# Design review: a minibinder against a Bacillota N-acetyltransferase

The target is an N-acetyltransferase from Bacillota, or possibly one domain of it.

Target sequence: MVLVTNTVISADPVSLEKELIEIYQRAYVSMPAYAYTERSEIEHYLKWLRRRAGEGFLLARVESQAVGFIAVDDHWKTWYGENVGAVHELVVDPRYQGRGIGRQLLRKGIQFLQDRGVRRIELWVGERNDKAHKFYRSEGFVDAGKWGKWVRMLKELW

The binder is a helical miniprotein of 65 residues, starting from: MIEEILKELRKLYEGPPPNEFLNRIRELLEEYEDDEEIYSILEEILNSGDDPEALKKLFKKYLGI

In silico complex, binder last:
Amino acid sequence: MVLVTNTVISADPVSLEKELIEIYQRAYVSMPAYAYTERSEIEHYLKWLRRRAGEGFLLARVESQAVGFIAVDDHWKTWYGENVGAVHELVVDPRYQGRGIGRQLLRKGIQFLQDRGVRRIELWVGERNDKAHKFYRSEGFVDAGKWGKWVRMLKELW
Amino acid sequence: MIEEILKELRKLYEGPPPNEFLNRIRELLEEYEDDEEIYSILEEILNSGDDPEALKKLFKKYLGI
């Protein structure tokens, strides 16, 4: 059973941090151009994600093991000055693919943002990450520009 | 001080998530609001943030690469 919950301080926060780093590394092993690769960089990035997301940092578990996470941010200001929600990161352990975990995480993240009055969500996906791009499009995101190697996608929550 | 700031920003720019770079620039603009030289450089970087070629030129200009 997949359980998606807000991050809760566990009895072993160092062990959880290690698990999240390893999930991130495994998720991007085939796409290193779109991810941090050094451990210290990943540690810094995860702290930033947790700080921005707060209660919007959601963890997916299977039998108590962390298998994925999403970081959503309900008070993000875009490059263009608009206040929106953001999906900063969504990763799933590739060993658990094919179980709908990414979709469950995204839908829970979107619900969190909707509950906080967010009407528009922004995310960025690697331009050559066709699988993720098709996934977000199937969830109602549309292309809205690009920046270097990244495609901007938006979703309206009316 | 400015050189260290610019090296940090370049490292973030070359990193994968564009929003961490944007967030850091906005934090620095607030921190250095009373330093006209630093604020002006940060503002120039922010205004070119969605154009990677313009950003490369700005980093080259200020870091001498």
């Amino acid at each position: 059973m997949v359980l998606v919950t807000n991050t809760v301080i566990s009895a072993d926060p160092v062990s959880l941090e290690k698990e999240l780093i390893e999930i991130y590394q495994r998720a991007y092993v085939s796409m290193p151009a779109y991810a941090y690769t050094e451990r210290s960089e990943i540690e810094h990035y995860l702290k930033w994600l947790r700080r921005r997301a707060g209660e919007g940092f959601l963890l997916a578990r299977v039998e108590s093991q962390a298998v994925g996470f999403i970081a959503v941010d309900d008070h993000w200001k875009t490059w263009y000055g608009e206040n929106v929600g953001a999906v900063h990161e969504l990763v799933v352990d590739p060993r658990y693919q094919g179980r709908g975990i990414g979709r469950q995480l995204l839908r829970k993240g979107i619900q969190f943002l909707q509950d906080r009055g967010v009407r528009r969500i922004e995310l960025w996906v690697g331009e050559r990450n066709d699988k993720a791009h098709k996934f977000y499009r199937s969830e109602g995101f549309v292309d809205a520009g690009k920046w270097g190697k990244w495609v901007r996608m938006l979703k309206e929550l009316w | 001080m400015i050189e260290e700031i610019l090296k940090e920003l370049r490292k973030l720019y070359e990193g994968p998530p564009p929003n961490e770079f944007l967030n850091r620039i906005r934090e620095l603009l607030e921190e250095y609001e009373d330093d006209e030289e630093i604020y002006s450089i940060l503002e120039e970087i922010l205004n070119s943030g969605d154009d990677p070629e313009a950003l490369k030129k700005l980093f080259k200009k200020y870091l001498g690469i």

The site on the target is rich in aromatic residues. Strands supply W76, W124, W147 and W150 alongside the polar H88 and E122, loops supply Y36, W79 and Y80, and a helix presents E41, Y45, W48 and R51.

Every structure and every effect on binding described here comes from computation, not experiment. Each variant is made from the baseline, meaning the best design so far, and compared with it.

## The W76 and W79 patch and the binder's prolines

The first variant carries L22E, in binder helix 2, where the leucine rests against target W76 and W79. Against the baseline, L22E likely loses on binding by a wide margin, and it is dropped. The model cannot place this variant reliably on the target. A plausible reason is the cost of burying a carboxylate against tryptophans with no positive partner.

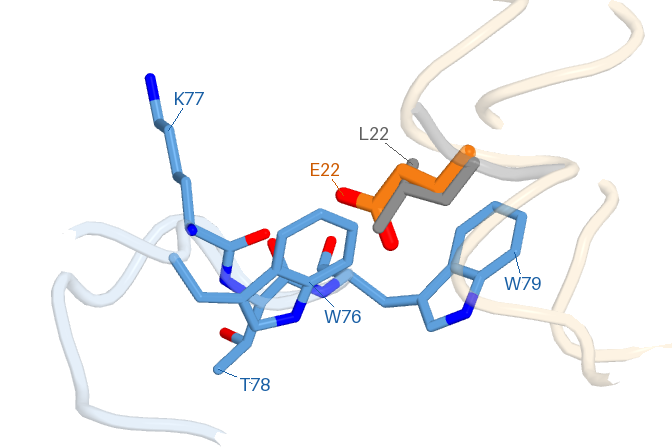
Binder edit L22E, laid onto the earlier design's pose near target W76 and W79, with the old side chain gray, the new one orange and target residues blue. In every panel, a dashed line is a polar contact in that particular model; the text goes by what most predictions agree on, which may be fewer bonds.

P16A changes the loop ahead of binder helix 2, where the proline lies against target Y36. The model predicts improved binding, and P16A enters the baseline. The alanine only grazes target Y36 and W150, but binder N19 gains a hydrogen bond to target E122, and binder E20 settles against Y36. Removing the rigid ring may let the start of helix 2 seat better.

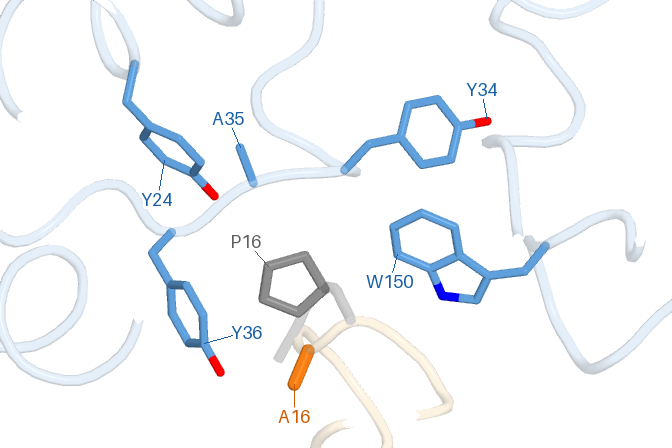
Binder edit P16A among target Y34, A35, Y36 and W150.

P52A replaces a proline in binder helix 4 that just brushes target G148. With this edit in the binder, predicted affinity holds, and the baseline keeps P52. The alanine has no consistent contact, and binder L55 comes away from target W147, suggesting that these peripheral contacts contribute little.

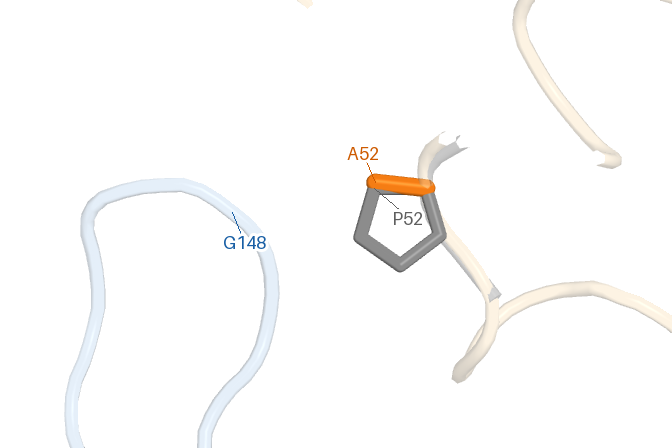
Binder edit P52A beside target G148.

## The W124, W147 and W150 cluster

The next variant combines E14R, P18M and R26H. The backbone of binder E14 hydrogen-bonds to target K149, P18 nestles among target W124, W147 and W150, and R26 lies along target K77 and bonds to its backbone. In summary, the prediction is a setback, and the edits are discarded.

R14 and M18 keep the old partners, while H26 only skims target K77 and T78. Binder K11 loses its salt bridge to target E41, and binder N19 trades its bond to E122 for one to H88. Histidine may be too short to replace arginine, although no edit is isolated here.

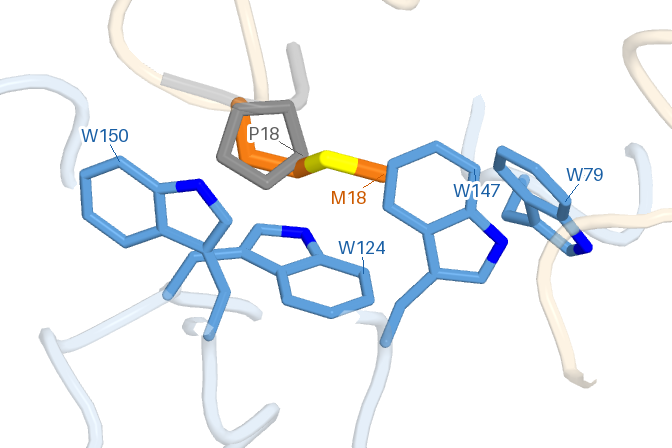
Binder edit P18M with target W79, W124, W147 and W150.

Y13N, P17V and P18Y come together. Binder Y13 in helix 1 leans on target W147, loop residue P17 on target W150, and P18, at the start of helix 2, on the whole tryptophan cluster. This variant is predicted to be strongly affinity-lowering and is set aside. No reliable bound structure emerges to explain it. Replacing both prolines could loosen the turn, and tyrosine could overfill the cluster, but the loss of Y13 may also matter.

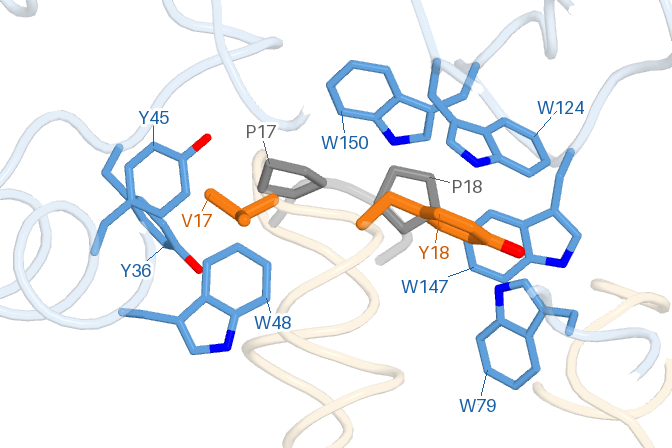
Binder edits P18Y and P17V with target residues including Y36, W124, W147 and W150.

## The W48 and W76 surface

L12W, N23T and L46H span the first three binder helices. N23 sits against target W48 and W76, while L12 and L46 make glancing contact with target Y36 and W79, respectively. Against the baseline, the variant likely ties on binding, so it is not adopted.

W12 reaches target H44, T23 hydrogen-bonds to target W48, and H46 remains marginal. Binder I25 gains contact with W79, but the K11 salt bridge and the contact of binder L55 with W147 disappear. The gains and losses may cancel.

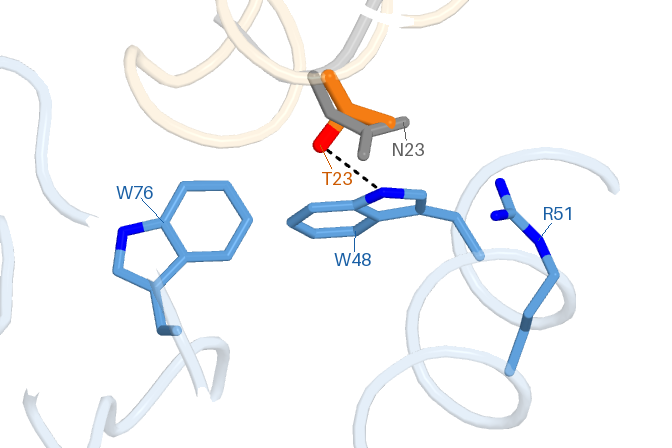
Binder edit N23T near target W48, R51 and W76.

Next come K11A, N19T and I25V. Binder K11 pairs with target E41, and I25 lightly touches target W79. N19, in helix 2, fits against target W76 and H88 while hydrogen-bonding to E122 and W124. The model predicts impaired binding, and the baseline stands.

T19 keeps the packing but loses the hydrogen bonds, A11 and V25 have no lasting contact, and binder L22 slips off W76. Threonine probably lacks the reach of the asparagine amide, though the other edits may share the cost.

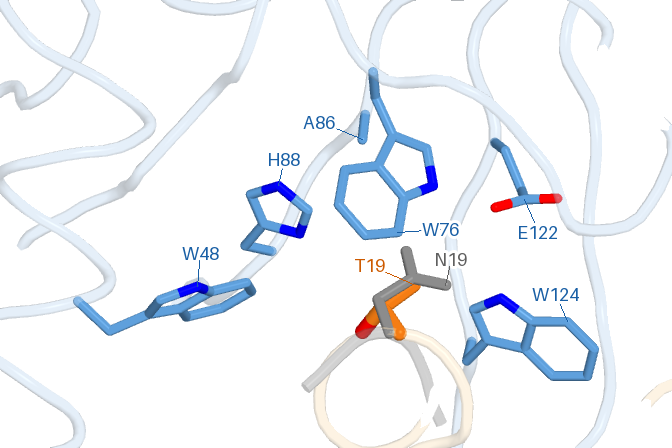
Binder edit N19T with target W76, H88, E122 and W124.

## The loops carrying W79 and Y36

L12I, N23G and D50Q form the next variant. Binder L12 grazes target Y36, N23 lies on target W48 and W76, and D50, in the loop after helix 3, skirts target W79, Y80 and W147. With these edits in the binder, predicted affinity rises, and all three are carried forward.

Q50 rests on W79 and hydrogen-bonds to its backbone. I12 and G23 make only faint contact, and the K11 salt bridge is lost. The longer, neutral glutamine offers one explanation, but this variant cannot separate the edits.

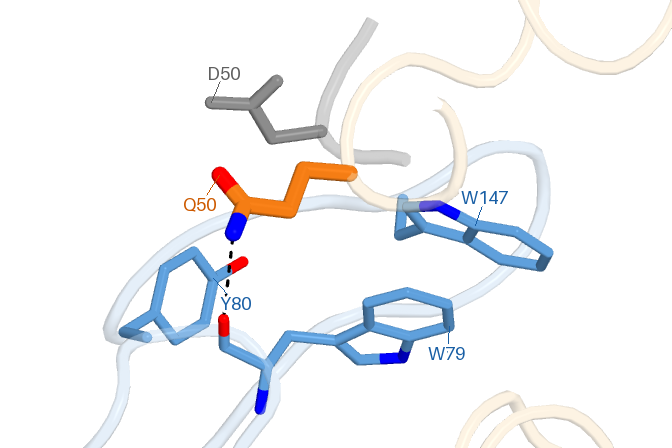
Binder edit D50Q beside target W79, Y80 and W147.

Q50Y puts an aromatic ring in place of the glutamine that bonds to the target W79 backbone. The computed result is a neutral change, and Q50 stays. The tyrosine spreads over target W79, W147 and W150 without that bond, while binder Y13, P18 and P52 all lose contact with W147. It appears to replace existing packing rather than add to it.

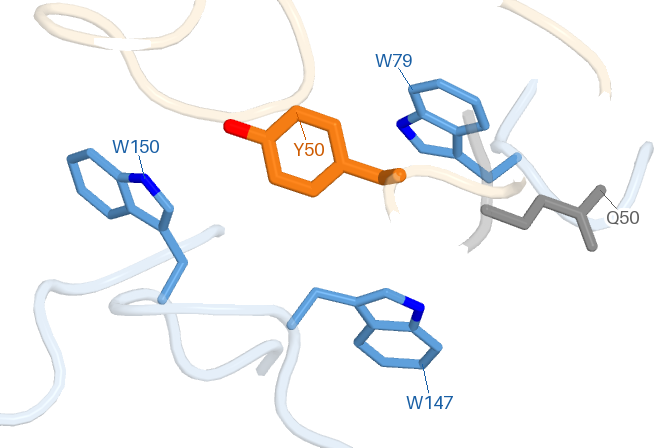
Binder edit Q50Y with target W79, W147 and W150.

G15R adds a side chain at the end of binder helix 1, where glycine scarcely meets target Y34, A35 and Y36. The variant is predicted to be affinity-enhancing and becomes the baseline. R15 lies along A35 and Y36, hydrogen-bonds to the backbone of target P32 and forms a backbone-to-backbone bond with A35. The K11 salt bridge also returns. Arginine probably suits this loop because its long stem can pack while its tip donates hydrogen bonds to exposed carbonyls.

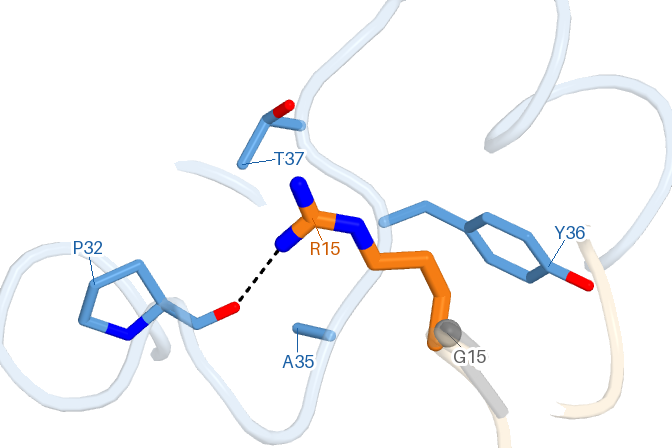
Binder edit G15R along target P32, A35, Y36 and T37.

L22F enlarges the binder leucine that contacts target W76 and W79. Against the baseline, it likely loses on binding and is dropped. The ring contacts W79 and W147, leaving W76. Binder N19 loses its bonds to target W76 and E122 while gaining one to H88, and R15 loses its backbone bond to A35. Together with L22E, this suggests that the position needs leucine's size and shape as well as its hydrophobicity.

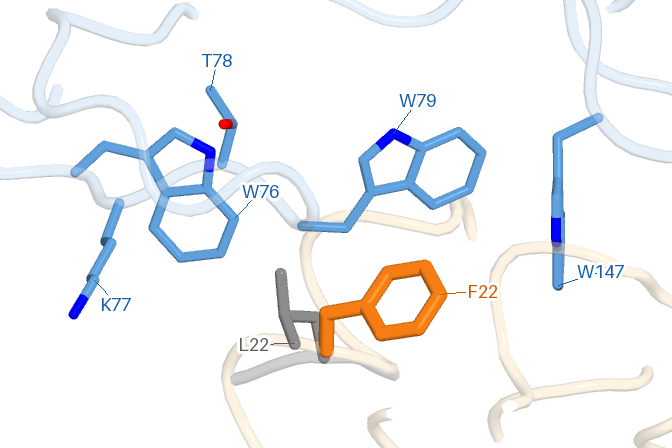
Binder edit L22F near target W76, T78, W79 and W147.

Q50D restores the original aspartate where the binder's glutamine now lies against target W79 and Y80. The model predicts essentially unaltered binding, and Q50 is retained. The aspartate still contacts W79. Position 50 therefore looks tolerant, which casts doubt on glutamine as the source of the earlier gain.

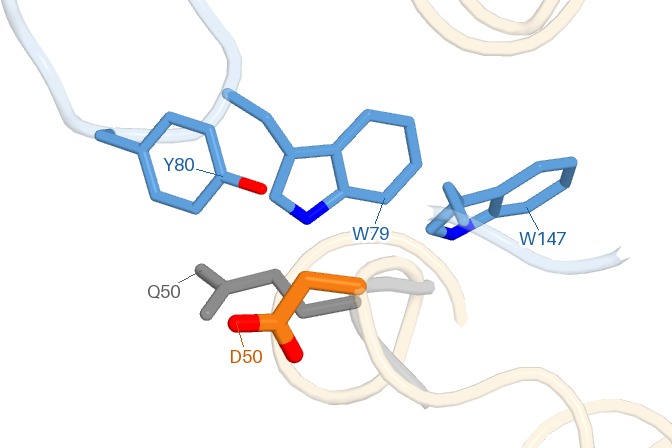
Binder edit Q50D beside target W79, Y80 and W147.

## The rim at E41, K77 and W147

K11R, R24E and R26F change charged binder residues. K11 forms its salt bridge with target E41, R24 sits near the like-charged target R51, and R26 bonds to the backbone of target K77 and T78. With these edits in place, predicted affinity falls, and none is kept.

R11 preserves the salt bridge, and E24 bonds to target H44 and touches W48, but F26 hardly reaches K77. Binder R15 exchanges its loop hydrogen bonds for a salt bridge with E41, and N19 bonds to H88 in place of W76. Losing R26 is a plausible cause, though not an isolated one.

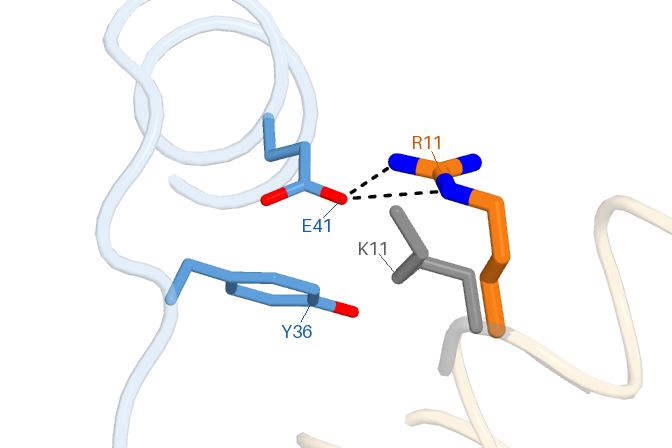
Binder edit K11R near target Y36 and E41.

L55V shortens a leucine in binder helix 4 that touches target W147. In summary, the prediction is an improvement, and V55 joins the baseline. The valine has no persistent contact with the target, so the contacts do not explain the gain.

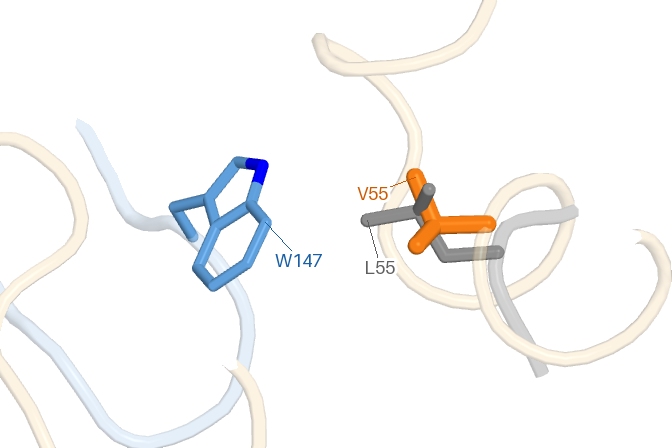
Binder edit L55V with target W147.

R26Y alone replaces the arginine in binder helix 2 that bonds to the backbone of target K77 and T78. The variant is predicted to be affinity-lowering, and R26 stays. Tyrosine still lies against K77 but makes neither bond. Binder N19 also gives up its bonds to W76, E122 and W124 for one to H88. Every replacement tried at position 26 loses the backbone bonding, which suggests that arginine's reach and hydrogen-bond donors matter here.

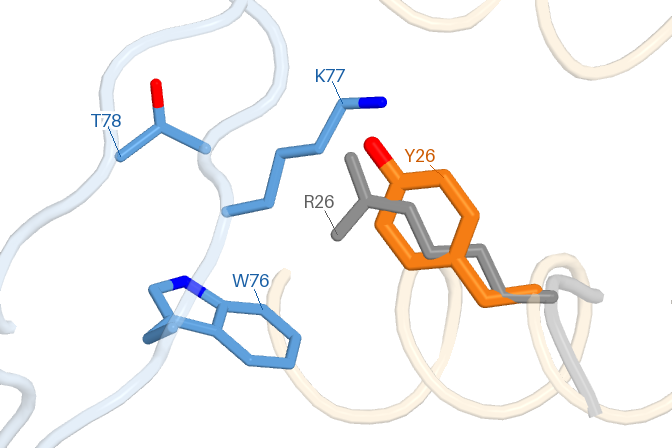
Binder edit R26Y beside target W76, K77 and T78.

## The W48 and W147 flanks

E20A trims a glutamate in binder helix 2 that hydrogen-bonds to target Y36 and rests against Y36, Y45 and W48. Against the baseline, it likely ties on binding and is not adopted. Alanine retains contact with Y45 and W48, and binder R24 no longer sits close to target R51. The bond to Y36 seems dispensable, or its loss is offset by reduced repulsion.

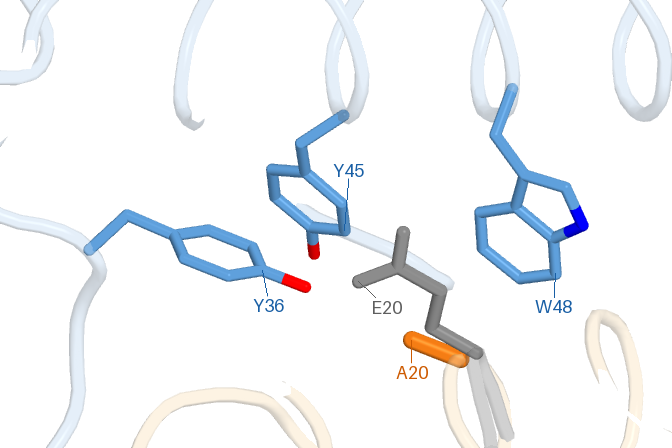
Binder edit E20A among target Y36, Y45 and W48.

E20A returns with E14D and F21L. Binder E20 has the contacts just described, E14 bonds through its backbone to target K149, and F21 spans target W79 and W147. The model predicts improved binding, and all three edits enter the baseline.

D14 keeps the backbone bond, A20 touches W48, and L21 touches W147. Binder N19 gains packing against target W124, and L22 against target T78. Since E20A alone is neutral, the gain presumably involves E14D, F21L or the combination. Smaller side chains may let helix 2 settle closer.

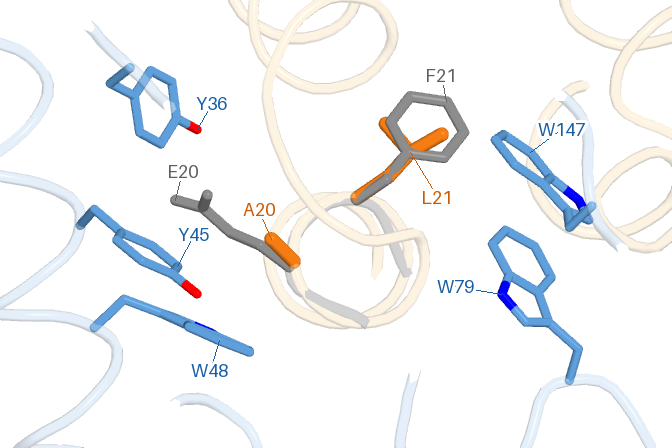
Binder edits E20A and F21L with target Y36, Y45, W48, W79 and W147.

P52A is tried again, with the binder proline now lying against target W147 and G148. With alanine in its place, predicted affinity holds, and P52 remains. A52 keeps the W147 contact, while binder N19 loses its packing against W124. As before, the proline ring appears unnecessary.

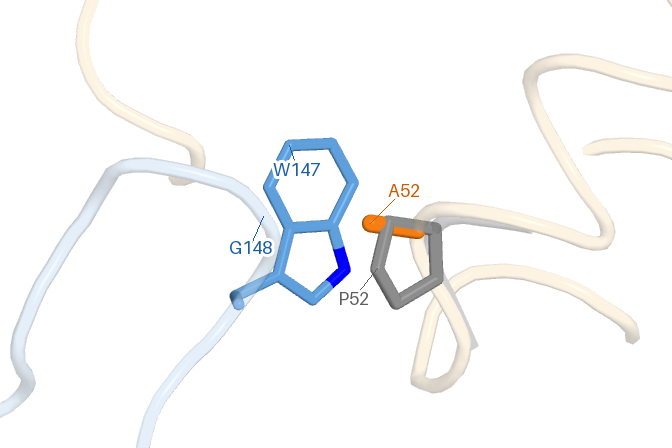
Binder edit P52A beside target W147 and G148.

## The whole interface

The best design carries L12I, E14D, G15R, P16A, E20A, F21L, N23G, D50Q and L55V. Its predicted binding is far better than that of the starting design, and its interface is modelled with confidence.

Final sequence: MIEEILKELRKIYDRAPPNALLGRIRELLEEYEDDEEIYSILEEILNSGQDPEAVKKLFKKYLGI

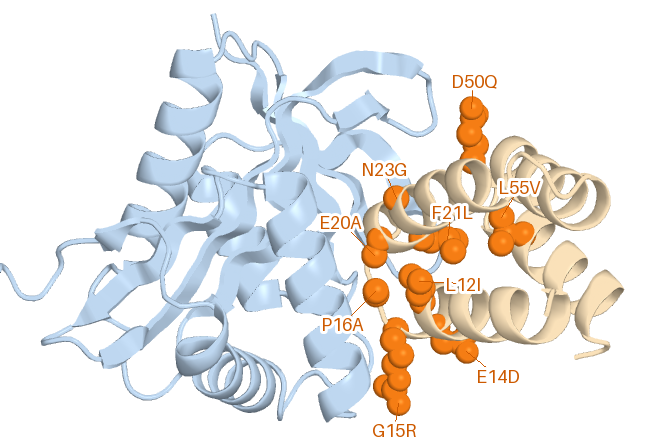
The final complex, with the target pale blue, the binder pale orange and side chains that differ from the start as orange spheres.

The predictions favor a binder that meets this aromatic site with compact side chains on helix 2. Binder P18 fits the target's W124, W147 and W150 cluster, and leucine suits position 22, against target W76 and W79. Between them, position 19 appears to need an amide that can bond to target W76, E122 and W124. Every losing variant with a reliable structure disturbs some of that position's hydrogen bonds.

At the edges, the predictions favor arginine at binder positions 15 and 26, where it bonds to the target's backbone, and valine over leucine at 55. Positions 20, 50 and 52 tolerate the substitutions tried. The edits to avoid are an acidic or bulky aromatic residue at 22, an aromatic ring at 26, and replacing Y13, P17 and P18 together.